The starting design was an antibody Fv set against a PTS EIIA type-2 domain-containing protein. The third loop (CDR3) of each chain rested on largely hydrophobic surface, while the first two heavy loops met an acidic stretch.

Target: MNLRELLNESCISLDLLLDSKEAVFRTLSQDLNRAGIVEDPDRFRKAVEYRETLSETGLEEGIAIPHGIDATVSKAAIAYVRLAVPIEWESLDGKPVRHVFLLAIPENGDKVHIRMLSELAMHLIRKETRDALNCIKTKEELYGIL

Starting design: VH: QVQLQESGPGLVKPSETLSLTCTVSGGSVSSSRIYNGWIRQPPGKGLEWIGSIRRSGRTSYNPSLKSRVTISVDTSKNQFSLKMNSMTAADTAVYYCARETKLHGSLEYLLQGPAYGYWGQGTLVTVSS VL: QSALTQPPSVSGAPGQRVAISCTGSSANNGDFLFVHWYQQLPRTAPKLLIYGDDDRPSGVPDRFSGSQSGTSASLVITGLQPEDEADYFCQSFDIFRFTSVFGTGTKVTVL

Folding the sequences together gives this model.
Amino acid sequence: MNLRELLNESCISLDLLLDSKEAVFRTLSQDLNRAGIVEDPDRFRKAVEYRETLSETGLEEGIAIPHGIDATVSKAAIAYVRLAVPIEWESLDGKPVRHVFLLAIPENGDKVHIRMLSELAMHLIRKETRDALNCIKTKEELYGIL
Amino acid sequence: QVQLQESGPGLVKPSETLSLTCTVSGGSVSSSRIYNGWIRQPPGKGLEWIGSIRRSGRTSYNPSLKSRVTISVDTSKNQFSLKMNSMTAADTAVYYCARETKLHGSLEYLLQGPAYGYWGQGTLVTVSS
Amino acid sequence: QSALTQPPSVSGAPGQRVAISCTGSSANNGDFLFVHWYQQLPRTAPKLLIYGDDDRPSGVPDRFSGSQSGTSASLVITGLQPEDEADYFCQSFDIFRFTSVFGTGTKVTVL
Repeated sequence: MNLRELLNESCISLDLLLDSKEAVFRTLSQDLNRAGIVEDPDRFRKAVEYRETLSETGLEEGIAIPHGIDATVSKAAIAYVRLAVPIEWESLDGKPVRHVFLLAIPENGDKVHIRMLSELAMHLIRKETRDALNCIKTKEELYGIL
Repeated sequence: QVQLQESGPGLVKPSETLSLTCTVSGGSVSSSRIYNGWIRQPPGKGLEWIGSIRRSGRTSYNPSLKSRVTISVDTSKNQFSLKMNSMTAADTAVYYCARETKLHGSLEYLLQGPAYGYWGQGTLVTVSS
Repeated sequence: QSALTQPPSVSGAPGQRVAISCTGSSANNGDFLFVHWYQQLPRTAPKLLIYGDDDRPSGVPDRFSGSQSGTSASLVITGLQPEDEADYFCQSFDIFRFTSVFGTGTKVTVL
């Protein structure tokens, strides 16, 4: 499983100032649309919002992995943002989120996407990985962490 | 200590609606991240997940049953309920209510989903003319 | 959606090791992230035995363990005891659709 193949450079933003989950979902969905991955970014954003109502995707130590499955997604992809100021996400540990990995999943796609999420989560469990995310200065450094 | 108890009729006629209630004690159906669910077991067979609900009212259902199942919560009575329409003999089963065990690992919880640590005793529902 | 496939039965003598497999059907590609395990003694409600990969709720003996390899999960019982005679079910979870499915169940017989 190569997470780097799923992470489009045009869908990576560092130190972006966004003040809500809605703004994050809108911004990353628009990134995926500009990359040609998501044809209808508003429809995809709503699929992400719907999934968020089933169970919160905010984890520990400032990480969130929101995701959506929708027909408007042409291929599996990851969009990433590091927020300049952490925001509230109803995370399981009660801490605000700084790092968001938005997963776009094609409807009726190969179940390899379940492994993609597991592989990403296994990296993010490690403190070394989380510390590195706080310190990167370039998009290229993100690829070295994953 | 959380306890669950199913209540409702033990006999339902074909084509009628099953209505079951689960009463929760020692915990609240209003807990924001705790899912409560219904699972059934036909005699001599395995477990079949029916669906789940949490305080927000958001539900998730077994796709094969979704068209005829409704799960709801009544916070004032600390109960959640199952309605299943158009009952047939194939729906004869022991019906269990169950409640999620709170998991503390954030990544593990996201990936693992609900694990049902609390179960009622079960109630046999027979569909018979 | 599709049931997870388990062997219908396994057996062992007291003190032996038994393993119960849990595999997804070809219709769902058999891939899953985590599996929970339940024990059901005769005429009783199921009891959560293992959750996630290998976590045990309080009160579950350490002779019960879980493992996962590729598209398959296993429940292992070491030092098999007569009270372990029961039905055992795995359960998987679809994190994208937030739905659950139970395995077909395995009867453990202690000889």

All structures and outcomes here are a model's predictions, plausible but never measured. Numbering runs sequentially along each chain; binder residues are labelled heavy or light, and the rest are the target's.

Initially, light F96 sat among target H67, I69, I105, H113, I114 and L117. Heavy CDR3 covered target L59 and L92, and heavy R33 and R54 formed salt bridges with target E56.

Under heavy R58L + light F96Y, predicted binding was worse than at the start. The arginine had rested against target T53 and L54, and tyrosine would bring a hydroxyl to a mostly nonpolar pocket. The new complex could not be placed reliably, however, so contacts cannot explain the result.

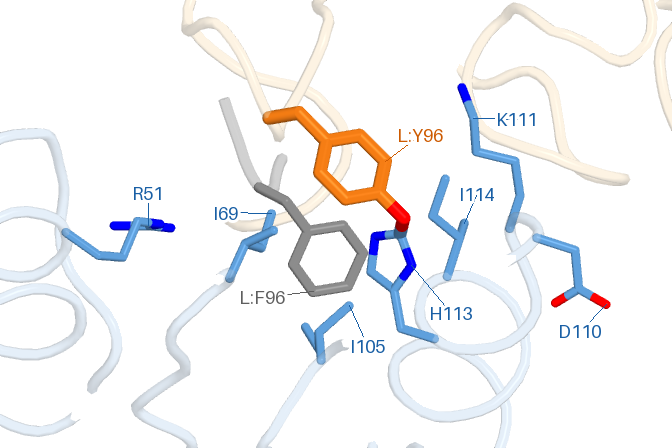
Light F96Y near target I69, I105 and I114, with the old side chain gray, the new one orange and target residues blue. In every panel, a dashed line is a polar contact in that particular model; only those that persist from model to model count as bonds in the text.

With heavy S106A + heavy L110F introduced, predicted affinity rose. The alanine gave up a hydrogen bond to the target's E60 backbone but stayed against E60 and L92. Where leucine had reached only L59, phenylalanine also met T57, I65 and L117, probably filling the hydrophobic surface better. Both replacements were kept.

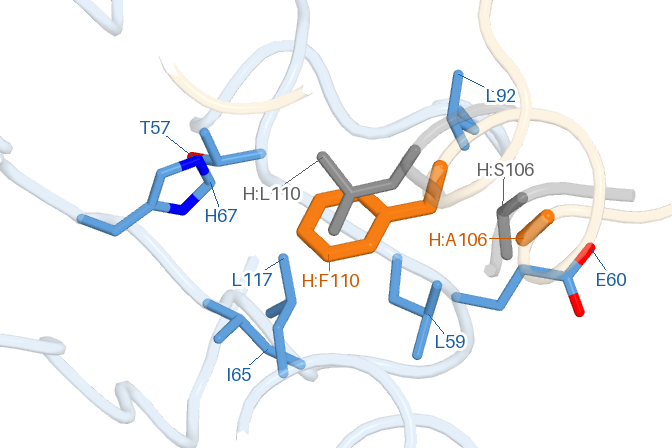
Heavy S106A + heavy L110F with target L59, E60, I65, L92 and L117.

Heavy Y35N + light F96N was classed as affinity-reducing in the model, and was dropped. Heavy position 35 lost its hydrogen bond to the target's L54 backbone. Light N96 hydrogen-bonded to target R51 and H113 but abandoned the ring's hydrophobic partners. Either loss could have mattered.

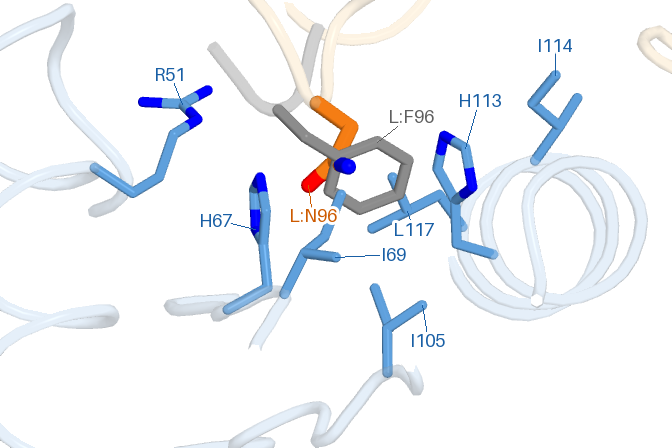
Light F96N with target R51, H67, I69, H113 and L117.

In the presence of heavy R58K + heavy F110M, modelled binding appeared diminished, so the best design so far stood. Lysine preserved contacts with target E52 and T53 but lost the salt bridge to E90. Methionine held L59 and L117 but not T57 or I65. Similar chemistry apparently could not substitute for shape and reach.

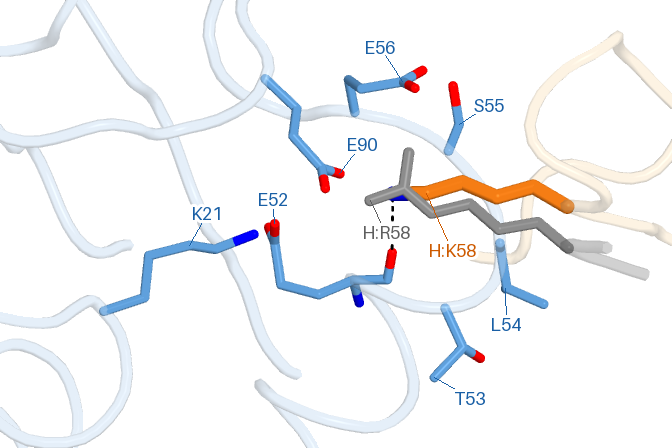
Heavy R58K with target E52, T53, E56 and E90.

Computed against the best design so far, heavy L107F + light D31E came out positive for binding. The new ring traded leucine's contacts with target A121 and M122 for a broader patch of L59, E60, I63, L124 and I125. The aspartate by then only grazed target K111, whereas the longer glutamate lay against it and made a salt bridge to R115. Either could have helped, and both were carried forward.

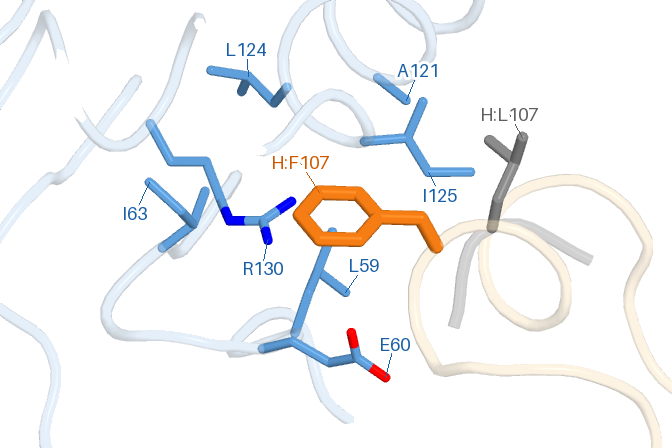
Heavy L107F with target L59, E60, I63, L124 and I125.

With heavy R33I + heavy R58Q, the modelled complex seemed more loosely bound. Isoleucine could not maintain hydrogen bonds to the backbone of target S91 and L92. Glutamine still held T53 but lost the salt bridges to E56 and E90. Removing positive charge beside these acids was plausibly costly, and neither replacement stayed.

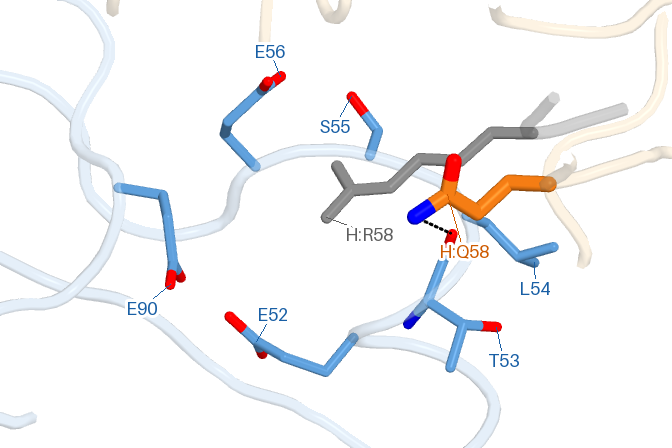
Heavy R58Q with target T53, E56 and E90.

Under heavy R33Y + heavy A106R, binding was predicted to be far worse, and the pair was discarded. Tyrosine retained the hydrogen bond to target S91 but not the one to L92. The alanine had nestled against L59, E60 and L92, its backbone bonded to E60, while arginine merely brushed the latter two. Heavy Y35 also lost its bond to target L54, suggesting that added bulk disturbed the wider fit.

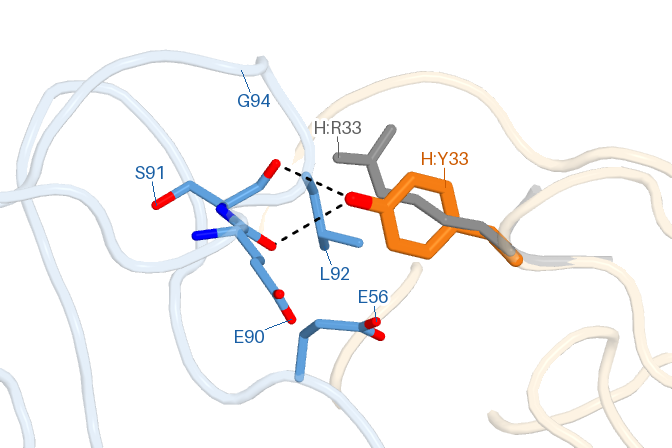
Heavy R33Y with target E56, E90, S91 and L92.

With heavy S60N introduced, computed affinity rose. This CDR2 serine had made no lasting contact, but the longer asparagine hydrogen-bonded to the target's L54 backbone. That bond probably explains the gain, which came even though light F98 slipped off the same leucine. The replacement was kept.

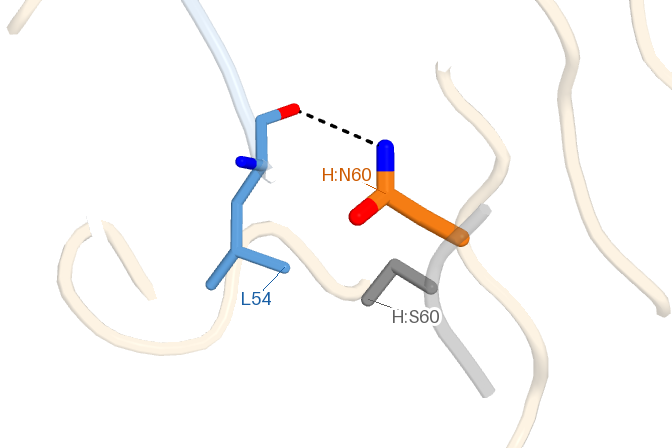
Heavy S60N beside target L54.

Heavy R54K + heavy F110P + light G30A was predicted to be strongly affinity-reducing, and was set aside. Lysine preserved the salt bridge to target E56, and alanine lost only faint contacts. Proline touched L59 and L92 but gave up I65, H67 and L117. Because it also constrains the backbone, it may have distorted heavy CDR3, where heavy A106 and L111 both lost contacts.

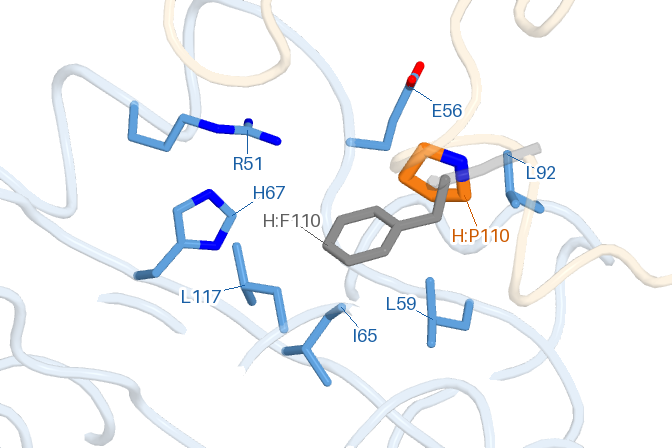
Heavy F110P with target L59, I65, H67, L92 and L117.

In the presence of heavy S31R + light G30L + light F96L, computed binding appeared weaker, and none was retained. Neither heavy R31 nor light L30 settled against the target. Light L96 stayed in the pocket but missed target H67 and I105, suggesting that leucine filled it less fully than the ring had.

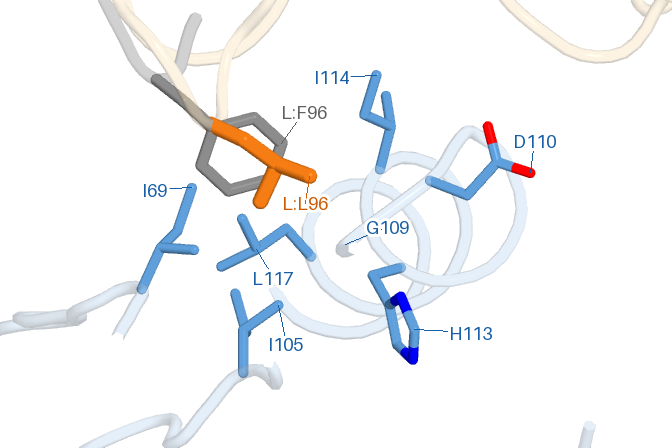
Light F96L with target I69, I105, H113, I114 and L117.

Compared with the best design so far, heavy E108L + light G30L + light F32I had a positive computed effect on binding. Heavy position 108 moved from target I125 to M122, replacing a charge with a side chain suited to nonpolar neighbours. Light L30 rested on target K111, which glycine had only skimmed, and light I32 reached target R115, where phenylalanine had found no steady partner. The long carbon stems of lysine and arginine can support such packing. All three were adopted, their separate contributions unknown.

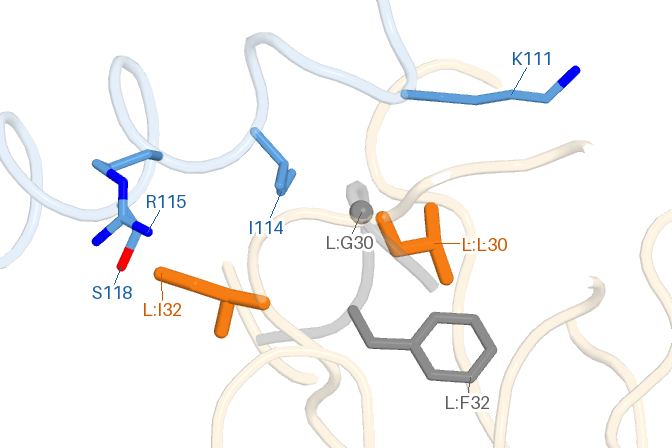
Light G30L + light F32I, the old binder overlaid on the new pose, with target K111, I114 and R115.

With heavy G105S + light R97F, the predicted complex seemed less tightly bound, so both were dropped. Serine added just a glancing touch on target I125. Phenylalanine erased the arginine's salt bridge to D110 without finding another partner, a likely cost, and contacts with M122, I114 and R115 lapsed elsewhere.

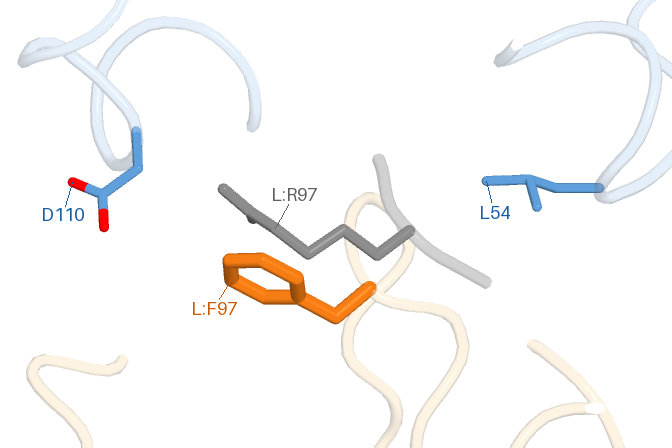
Light R97F with target L54 and D110.

Under heavy R33A + heavy Y109V, expected binding was far worse, and the design was rejected. Both original side chains had leaned on target L92, with the arginine also bonding to the S91 backbone. Their smaller successors largely left that loop uncovered. Hydrogen bonds to target L54 and R51 disappeared too, hinting at a broader loosening.

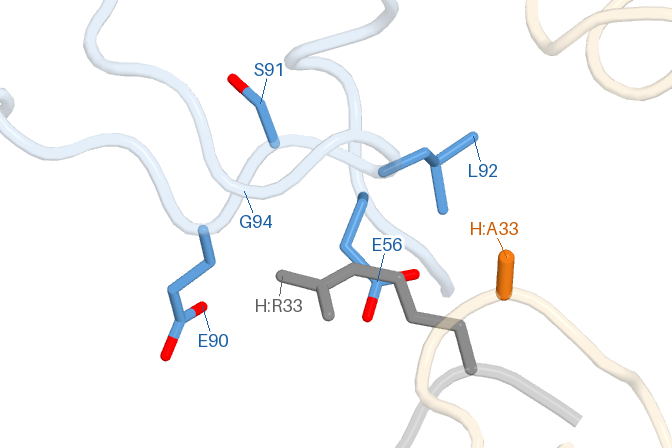
Heavy R33A with target E56, S91 and L92.

With heavy R55H + light F96L + light R97F introduced, predicted affinity fell, and none was kept. Heavy position 55 had no stable contact before or after. The likelier trouble lay in light CDR3, where leucine retained only target I114 from the ring's many partners and the salt bridge to D110 vanished again.

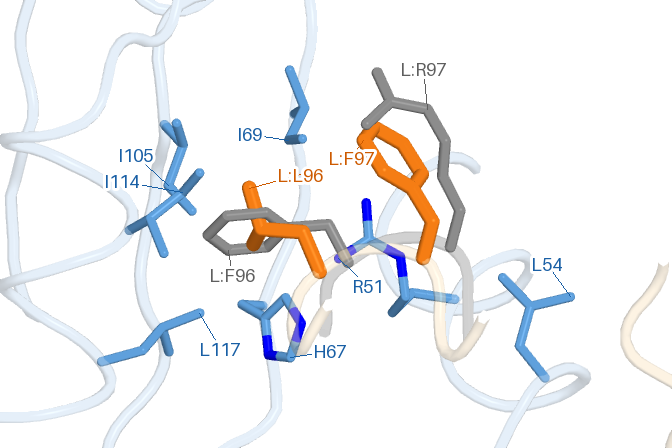
Light F96L + light R97F with target H67, I69, I105, I114 and L117.

Heavy T59A + light R97F + light F98A was classed as affinity-reducing in the model, leaving the best design so far unchanged. Heavy position 59 made no steady contact either way, and light position 98 shifted from target S55 to L54. Light F97 again lacked the salt bridge to target D110, while heavy R58 lost its own to target E56. Those broken charge pairs offer a plausible explanation.

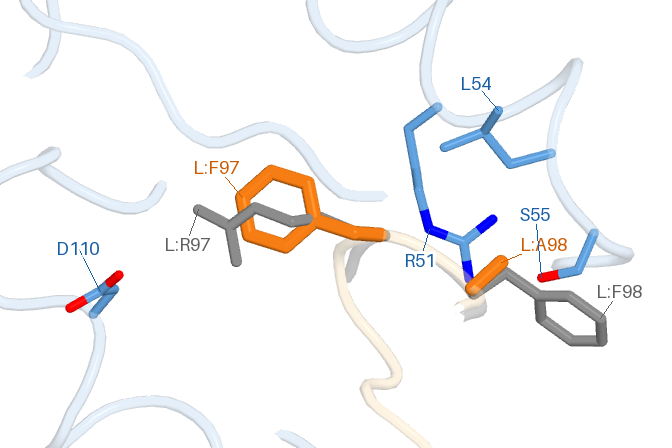
Light R97F + light F98A with target L54, S55 and D110.

The best design overall therefore carried heavy S60N + S106A + L107F + E108L + L110F and light G30L + D31E + F32I. It was predicted to bind far better than the start, with a confidently modelled interface.

Final design: VH: QVQLQESGPGLVKPSETLSLTCTVSGGSVSSSRIYNGWIRQPPGKGLEWIGSIRRSGRTNYNPSLKSRVTISVDTSKNQFSLKMNSMTAADTAVYYCARETKLHGAFLYFLQGPAYGYWGQGTLVTVSS VL: QSALTQPPSVSGAPGQRVAISCTGSSANNLEILFVHWYQQLPRTAPKLLIYGDDDRPSGVPDRFSGSQSGTSASLVITGLQPEDEADYFCQSFDIFRFTSVFGTGTKVTVL

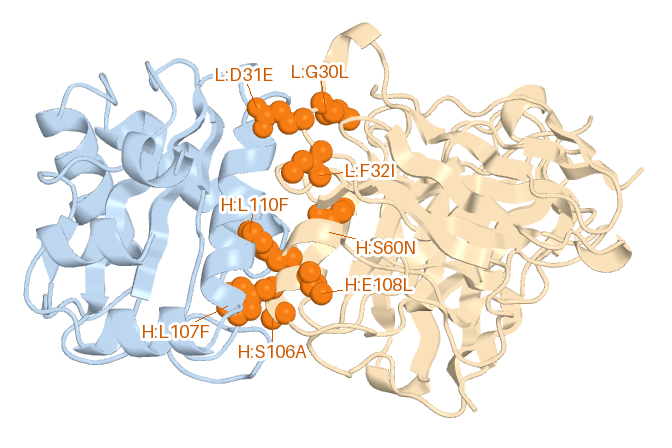
The whole final complex, with the target pale blue, the binder pale orange and side chains that differ from the start as orange spheres.

For this target, the predictions favored aromatic rings on the hydrophobic surface: heavy F107 against target L59, I63, L124 and I125, heavy F110 against target L59, I65, H67 and L117, and light F96 in the pocket around target I69, I105 and I114. Beside them, they favored a small alanine at heavy 106, tyrosine at heavy 109 over target L92, and aliphatic side chains at heavy 108 and light 30 and 32.

Around that core, they favored matching charges: heavy R54 and R58 facing the target's acidic E56 and E90 region, light R97 at target D110, and light E31 near target R115. Exposed target backbone was best met by hydrogen-bond donors, with heavy R33 at target S91 and heavy Y35 and N60 at target L54. Only heavy S60N was tested alone, so the other preferences are inferences from combined replacements and contacts. On that evidence, the things to avoid are replacing the ring at light 96, putting methionine or proline at heavy 110, crowding heavy 106, and giving up the arginines at heavy 33, heavy 58 and light 97.